User: The target is a DUF1934 domain-containing protein from Weissella.

Target sequence: MLQKITIMLTNTIQQADTTEVFTFDEPGTLSVINDHTYLRFTETAPVKTPVTVKINPDHTLMITRNGQSKLQLTLNPTIPTVTHYHTPLGVINMTVQTDQTIIHLDQGIIWARYTLYQGDDLVGQYTFDLNFK

Starting binder: SERERRIREKQERVYRRISEEAKNEKDEDRLQELYDEAMAFLAENGGKSAELFRLVISLENRLRQLAKAKRERQ

A model of the two together, with the target as the first chain:
Amino acid sequence: MLQKITIMLTNTIQQADTTEVFTFDEPGTLSVINDHTYLRFTETAPVKTPVTVKINPDHTLMITRNGQSKLQLTLNPTIPTVTHYHTPLGVINMTVQTDQTIIHLDQGIIWARYTLYQGDDLVGQYTFDLNFK
Amino acid sequence: SERERRIREKQERVYRRISEEAKNEKDEDRLQELYDEAMAFLAENGGKSAELFRLVISLENRLRQLAKAKRERQ
Repeated sequence: MLQKITIMLTNTIQQADTTEVFTFDEPGTLSVINDHTYLRFTETAPVKTPVTVKINPDHTLMITRNGQSKLQLTLNPTIPTVTHYHTPLGVINMTVQTDQTIIHLDQGIIWARYTLYQGDDLVGQYTFDLNFK
Repeated sequence: SERERRIREKQERVYRRISEEAKNEKDEDRLQELYDEAMAFLAENGGKSAELFRLVISLENRLRQLAKAKRERQ
């Protein structure tokens, strides 16, 4: 069943000596298919960018952004994962360490903190803070 | 190896130039050009620069925020 929702997303990006906070409000949809929850919205980046946030029954998160490049980010607090960044010139792979997730769908809360690595090099630390109603 | 050092040195030069040019840039078209350049260079060398990738992530988010601000002004 498809439900219209409003999504408020705050992305906090901590890279080297900088911290940047970005806030977005977008209309979106919620659906549940075979115990998997899907949130879909379109980001207001320079180009129209459809985003899907998938929550599995085991609370693994998958975030897919189909913009200028395609990002598929898998967040699992129990094991490291690999993120694929698809560009016209090739695929860039990064290791994702998910430090914590907090998911309360009945309260419209989807929160995750994760760290990105490129090989042994730290890229940054990120907070995905999504609230919907 | 000498080839790896040359690639790393070029990556550092590209990172420094784009970072400086983007520092106070508010023009959406110019930031898009810088993002495209950083992304192309990062992808060309197999994504082996944490500095360039940090820059790509930051530029993408600055572009997203600029687009939001422009829409709200209209």

All structures and binding outcomes here come from computation, not measurement.

The first trial makes binder changes A40Y and F53I. A40, in helix 2, grazes target L89; F53, in helix 3, rests against target Y85, I92, M94 and V123. Would the pair disrupt binding?

Reply: No, predicted binding improves greatly, and this becomes the template. Y40 covers L89, while I53 meets M94, Q118 and V123. Tyrosine's longer reach or isoleucine's compact shape may suit this largely hydrophobic surface.

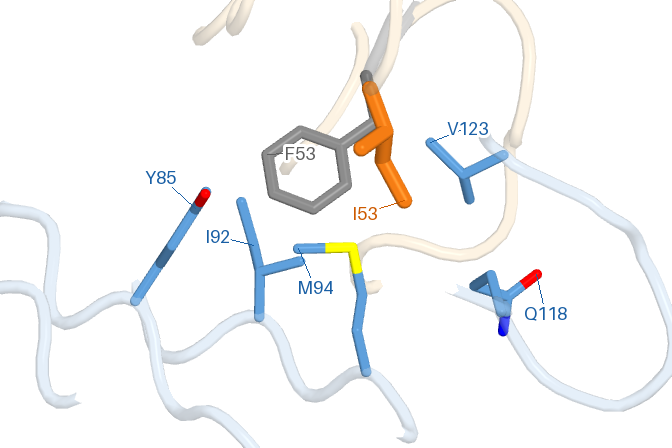
F53I near target Y85, M94 and V123, with the old side chain gray, the new one orange and target residues blue. These views use one predicted model apiece and draw its polar contacts as dashes; some don't hold up in repeat predictions, and the text doesn't count them.

User: Next come D29E, Y40A, K48S and I53F. D29 has no lasting contact, Y40 and I53 sit as just described, and loop residue K48 leans on target Q118. True or false: this variant binds less tightly than the template.

Reply: True, much less tightly in the prediction. A40 and S48 only skim their partners, and F53 returns to Y85 and I92. Undoing the earlier pair probably explains much of the loss.

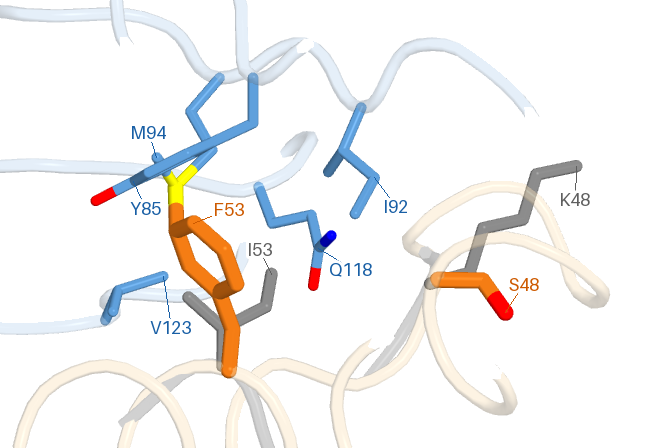
I53F and K48S near target Y85, I92 and Q118.

User: Consider M39L, S49G, E51K and R54F. M39 contacts target T87, S49 brushes Q118, E51 is free, and R54 hydrogen-bonds to Q15 and the backbone of L122 and V123. Do these strengthen, weaken or preserve binding?

Reply: They strengthen it, by this estimate, and all enter the template. L39 spans target T87, P88 and L89, G49's backbone hydrogen-bonds to Q118, and K51 grazes Q15. F54 lies across I13, Q14, Q15 and V123. Added nonpolar contact and a more adaptable loop may outweigh arginine's lost bonds.

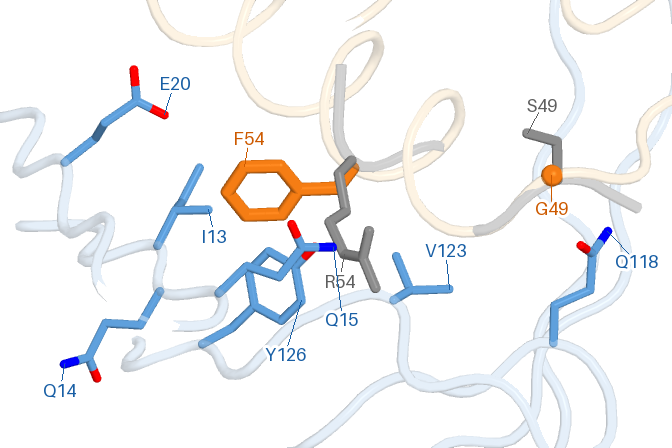
R54F and S49G near target I13, Q15, Q118 and V123.

User: Now Y35R and N61Q. Y35 skims target Q68, S69 and P88; N61 hydrogen-bonds to N11 and contacts I13 and F22. True or false: predicted binding changes very little.

Reply: True, so the template stays. Q61 offers the same amide and keeps the same partners. R35 hydrogen-bonds to target S69, with no evident net benefit.

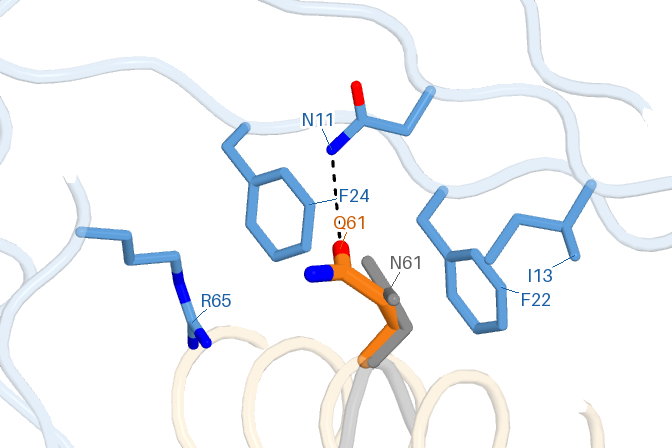
N61Q beside target N11, I13 and F22.

User: Take Y15H, Y35L, A50D and L63F. Y15, in helix 1, lightly touches the target, as do Y35 and L63, while A50 nestles against target D121 and V123. Would these disrupt binding?

Reply: Yes, predicted binding drops sharply. F63 reaches target P46, H15 remains peripheral and L35 loses contact. D50 puts a negative charge beside target D121, making repulsion a likely contributor.

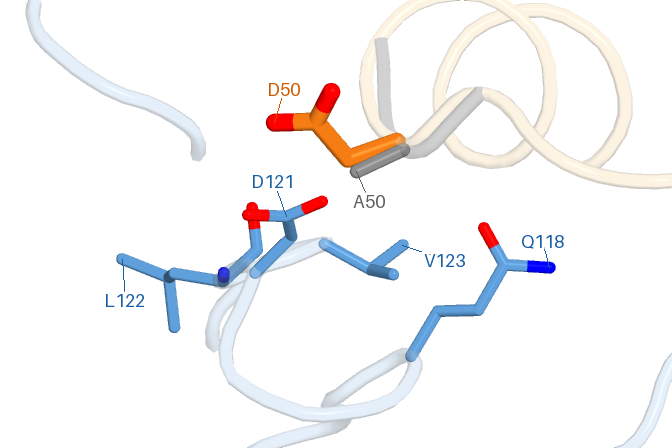
A50D beside target D121 and V123.

User: Next are Y15S, G47H, G49K and I53W. Y15 is peripheral, both loop glycines make backbone hydrogen bonds to target Q118, and I53 contacts I92, M94, Q118 and V123. True or false: this variant binds less tightly.

Reply: True, the model has it far weaker, with a shifted pose. W53 moves toward target Y85, T87 and L89, H47 meets L89, and S15 touches nothing steadily. Positions 47 and 49 lose their Q118 bonds, though binder neighbors form replacements. The added bulk may not fit the original placement.

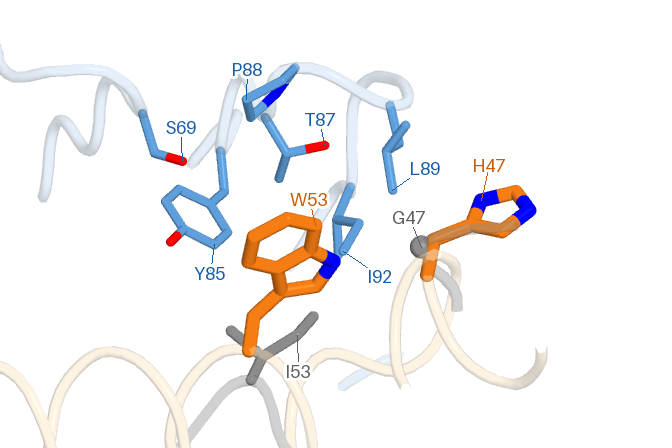
I53W and G47H near target Y85, T87 and L89, with the old binder laid onto the new pose.

User: What is your estimate for A50M with I57T? A50 sits against target D121 and V123, and I57 against Y85.

Reply: Binding weakens greatly, by this estimate. M50 adds contact with target L122 and T57 hydrogen-bonds to Y126, but binder F54 loses V123. Methionine may crowd its site, or threonine may supply too little hydrophobic surface.

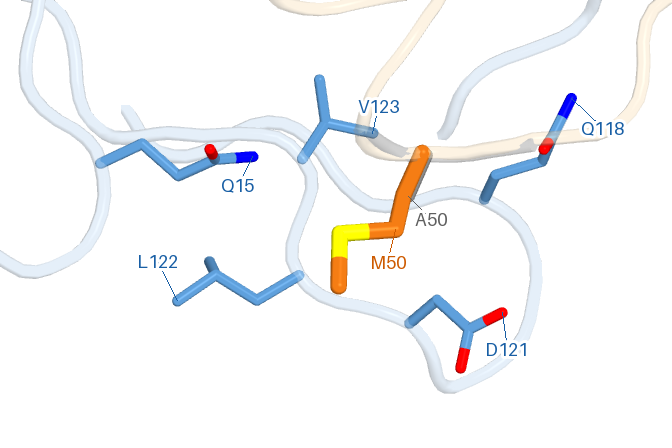
A50M near target D121, L122 and V123.

User: Now Y15W and G49P. Y15 grazes target Q15 and T18, and G49 bonds to Q118. True or false: binding changes very little.

Reply: False; predicted binding deteriorates. Neither new residue holds a contact, and binder I53 loses target M94. Proline lacks a backbone NH and restricts the loop, which may explain the missing Q118 bond.

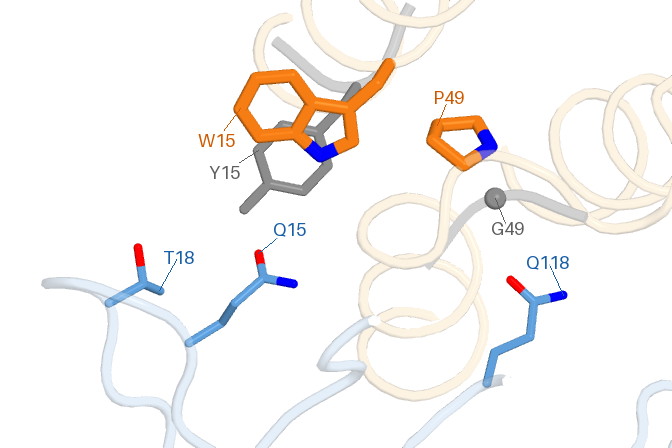
G49P and Y15W near target Q15, T18 and Q118.

User: Consider K48Q, E60D, A67D and K68L. K48 brushes target Q118, E60 forms a salt bridge with R65 and hydrogen bonds with S69 and Y85, A67 rests on A45 and P46, and K68 contacts T23 and F24 while pairing with D25. Would these disrupt binding?

Reply: Yes, severely in the prediction. Q48 stays marginal and D67 bonds to target A45's backbone, but L68 retains only F24. D60 appears too short to reach glutamate's partners. The lost polar links probably contribute.

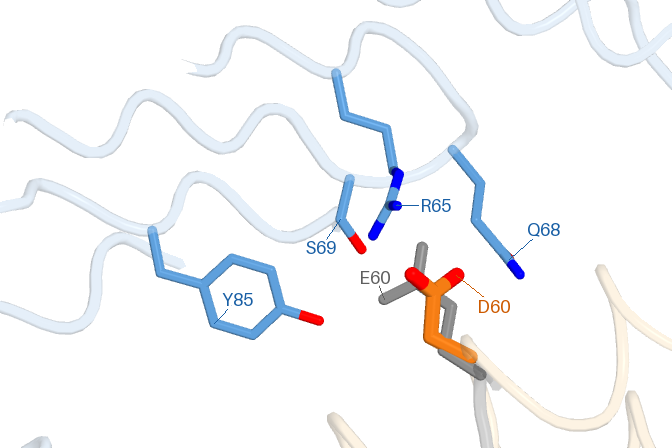
E60D near target R65, S69 and Y85.

User: Next are Y35E, L63F and A67L. Y35 and L63 skim the target around Q68, and A67 meets target A45 and P46. True or false: this variant binds less tightly.

Reply: True, it is predicted to be weaker. E35 grazes target S69, F63 gains P46 and L67 keeps alanine's partners. Binder L39 and L42 lose P88 and I92, so extra bulk may unsettle helix 2.

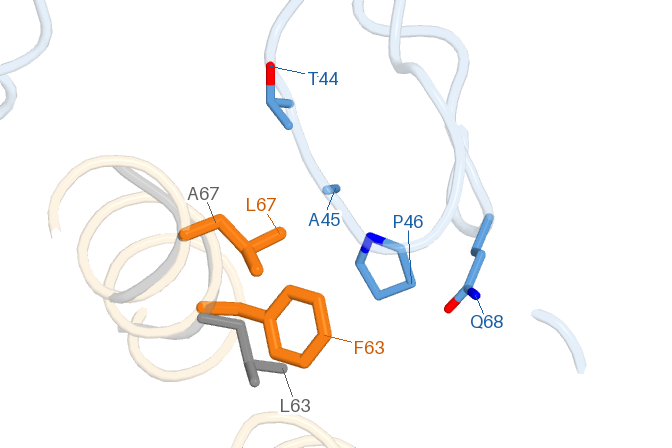
A67L and L63F near target A45 and P46.

User: How would you estimate I57M, N61Q and R62K? I57 contacts target Y85, N61 meets N11, I13 and F22, and R62 pairs with E20 while lying against F22.

Reply: They strengthen binding, by this estimate, and join the template. Q61 and K62 keep those partners, while M57 also reaches target L116. Methionine's flexible, nonpolar reach is a plausible cause, though not isolated. The gain comes despite binder E60 and R71 losing salt bridges.

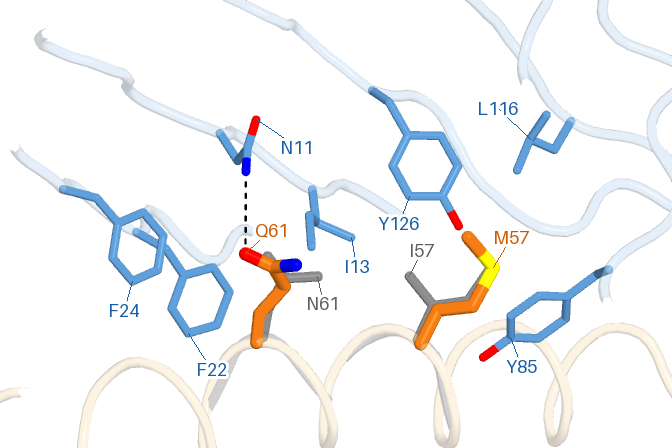
N61Q and I57M near target N11, F22, Y85 and L116.

User: Now Y35R and R64A. Y35 grazes target P88; R64 lies against F24 and forms salt bridges with E26 and E43, though close to R65. True or false: binding changes very little.

Reply: False; modelled binding declines. R35 hydrogen-bonds to target Q68, but A64 keeps only F24. Since Y35R appeared in a neutral trial, the lost salt bridges are the likelier cause.

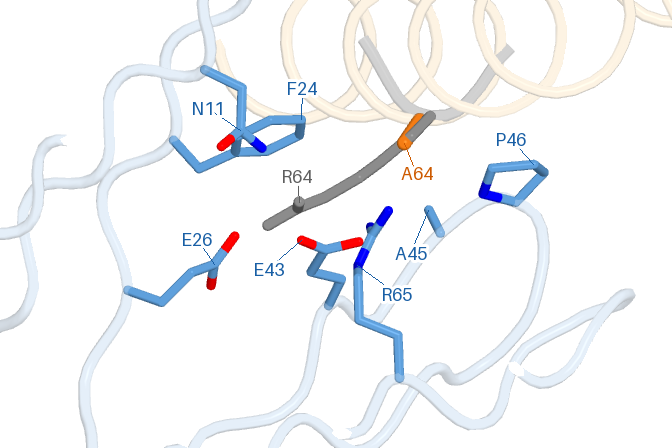
R64A near target F24, E26 and E43.

User: Take E28K, Y40L and A67L. E28 brushes target P46, Y40 now just skims L89, and A67 meets A45 and P46. Would these disrupt binding?

Reply: Yes, the predicted loss is large. All keep similar contacts, although binder Q61 loses its bond to target N11. The contacts leave a drop this size unexplained.

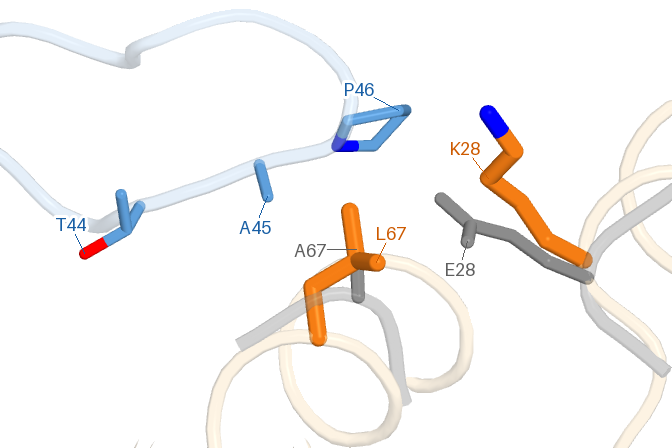
A67L and E28K near target A45 and P46.

User: Next are E28D, A50G, M57Y and Q65E. E28 is marginal, A50 contacts target D121 and V123, M57 meets Y85 and L116, and Q65 lies along F22 and F24. True or false: this variant binds less tightly.

Reply: True, as modelled. D28 loses contact, G50 trades packing for a backbone bond to target D121, and E65 keeps only F22. Y57 turns toward I13 and Y126, perhaps because a rigid ring cannot follow methionine's path.

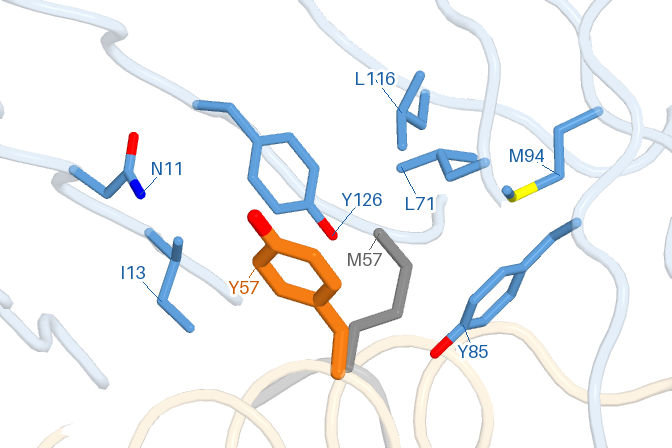
M57Y among target I13, Y85, L116 and Y126.

User: What is your estimate for N45A with A50P? Binder N45 has no lasting contact, and A50 sits against target D121 and V123.

Reply: Binding is preserved, by this estimate, and the template stays. Binder A45 remains free and P50 keeps both partners. Proline is compact and often tolerated at the start of a helix, as here in helix 3.

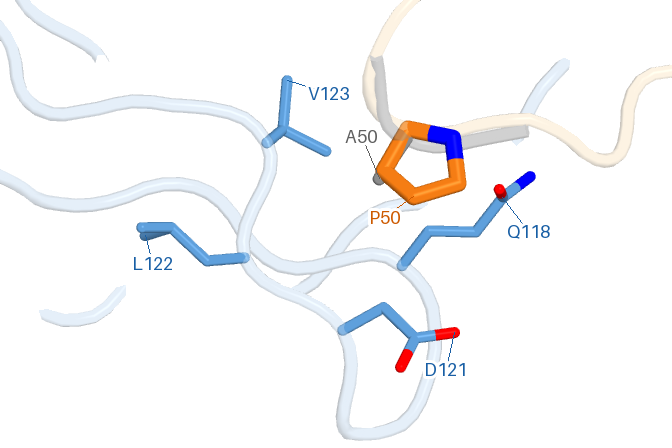
A50P beside target D121 and V123.

User: Now L39K, G49S and M57E. L39 spans target T87, P88 and L89, G49 bonds to Q118, and M57 meets Y85 and L116. True or false: binding changes very little.

Reply: False; predicted binding falls steeply, and the pose is different. K39 loses contact, S49 merely brushes target Q118, and E57 hydrogen-bonds to S69 and Y85. Placing charges on hydrophobic patches probably dislodges the binder.

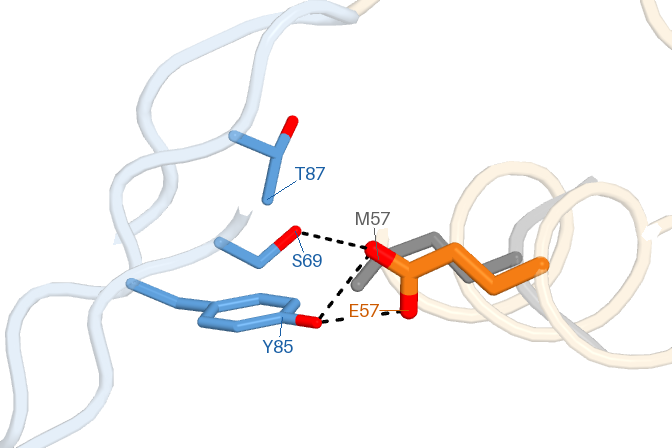
M57E near target S69, Y85 and T87, with the old binder laid onto the new pose.

User: Consider F54W, E60A, Q61I and R71V. F54 covers target I13, Q14, Q15 and V123, E60 hydrogen-bonds to S69 and Y85, Q61 bonds to N11, and R71 contacts T44. Would these disrupt binding?

Reply: Yes, predicted binding weakens. W54 exchanges target Q14 for T18, I61 gains F24 but loses N11, A60 loses contact and V71 only grazes A45. The new packing seemingly cannot repay the missing hydrogen bonds.

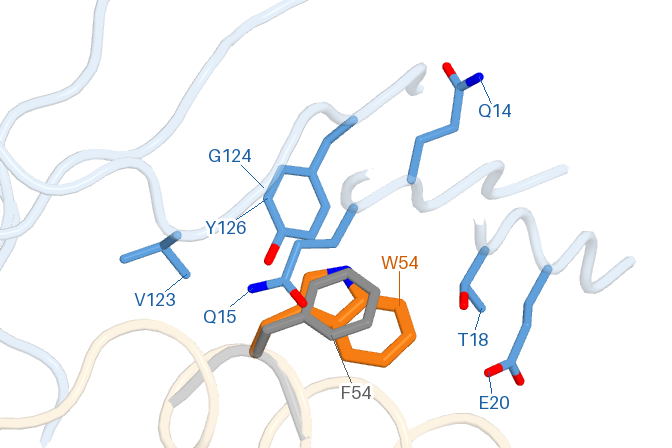
F54W near target Q14, Q15, T18 and V123.

User: Which design is best overall, and what does this target want?

Reply: The best carries M39L, A40Y, S49G, E51K, F53I, R54F, I57M, N61Q and R62K, and is predicted to bind far better than the start.

Final binder: SERERRIREKQERVYRRISEEAKNEKDEDRLQELYDEALYFLAENGGKGAKLIFLVMSLEQKLRQLAKAKRERQ

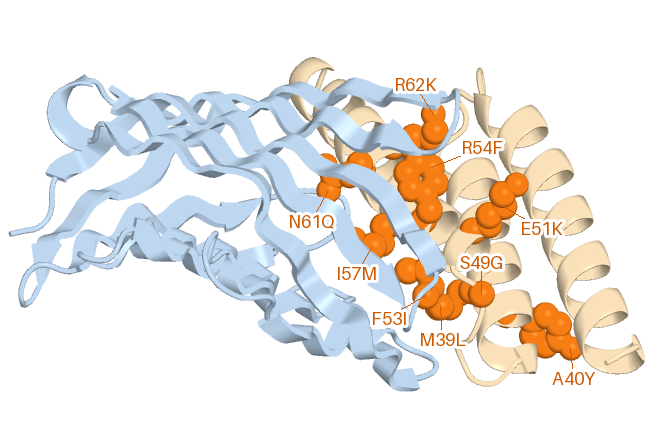
The final complex, target pale blue and binder pale orange, with side chains that differ from the start as orange spheres.

Because changes came in groups, single-position preferences are inferences. The predictions favor a hydrophobic center led by helix 3: binder I53 against target I92, M94 and V123, F54 across I13 and Q15, and M57 reaching Y85 and L116, supported by helix 2's L39 over T87 to L89. They favor loop glycines at 47 and 49 bonding to target Q118, and compact alanine or proline at 50.

Around that center, they favor polar side chains with enough reach: binder E60 toward target S69 and Y85, an amide at 61 toward N11, a positive charge at 62 toward E20, and R64 toward E26 and E43. They argue against charges at binder 39 and 57, an acid facing target D121, large rings at 53, extra bulk at 50 or 67, and shortening 60 or 64.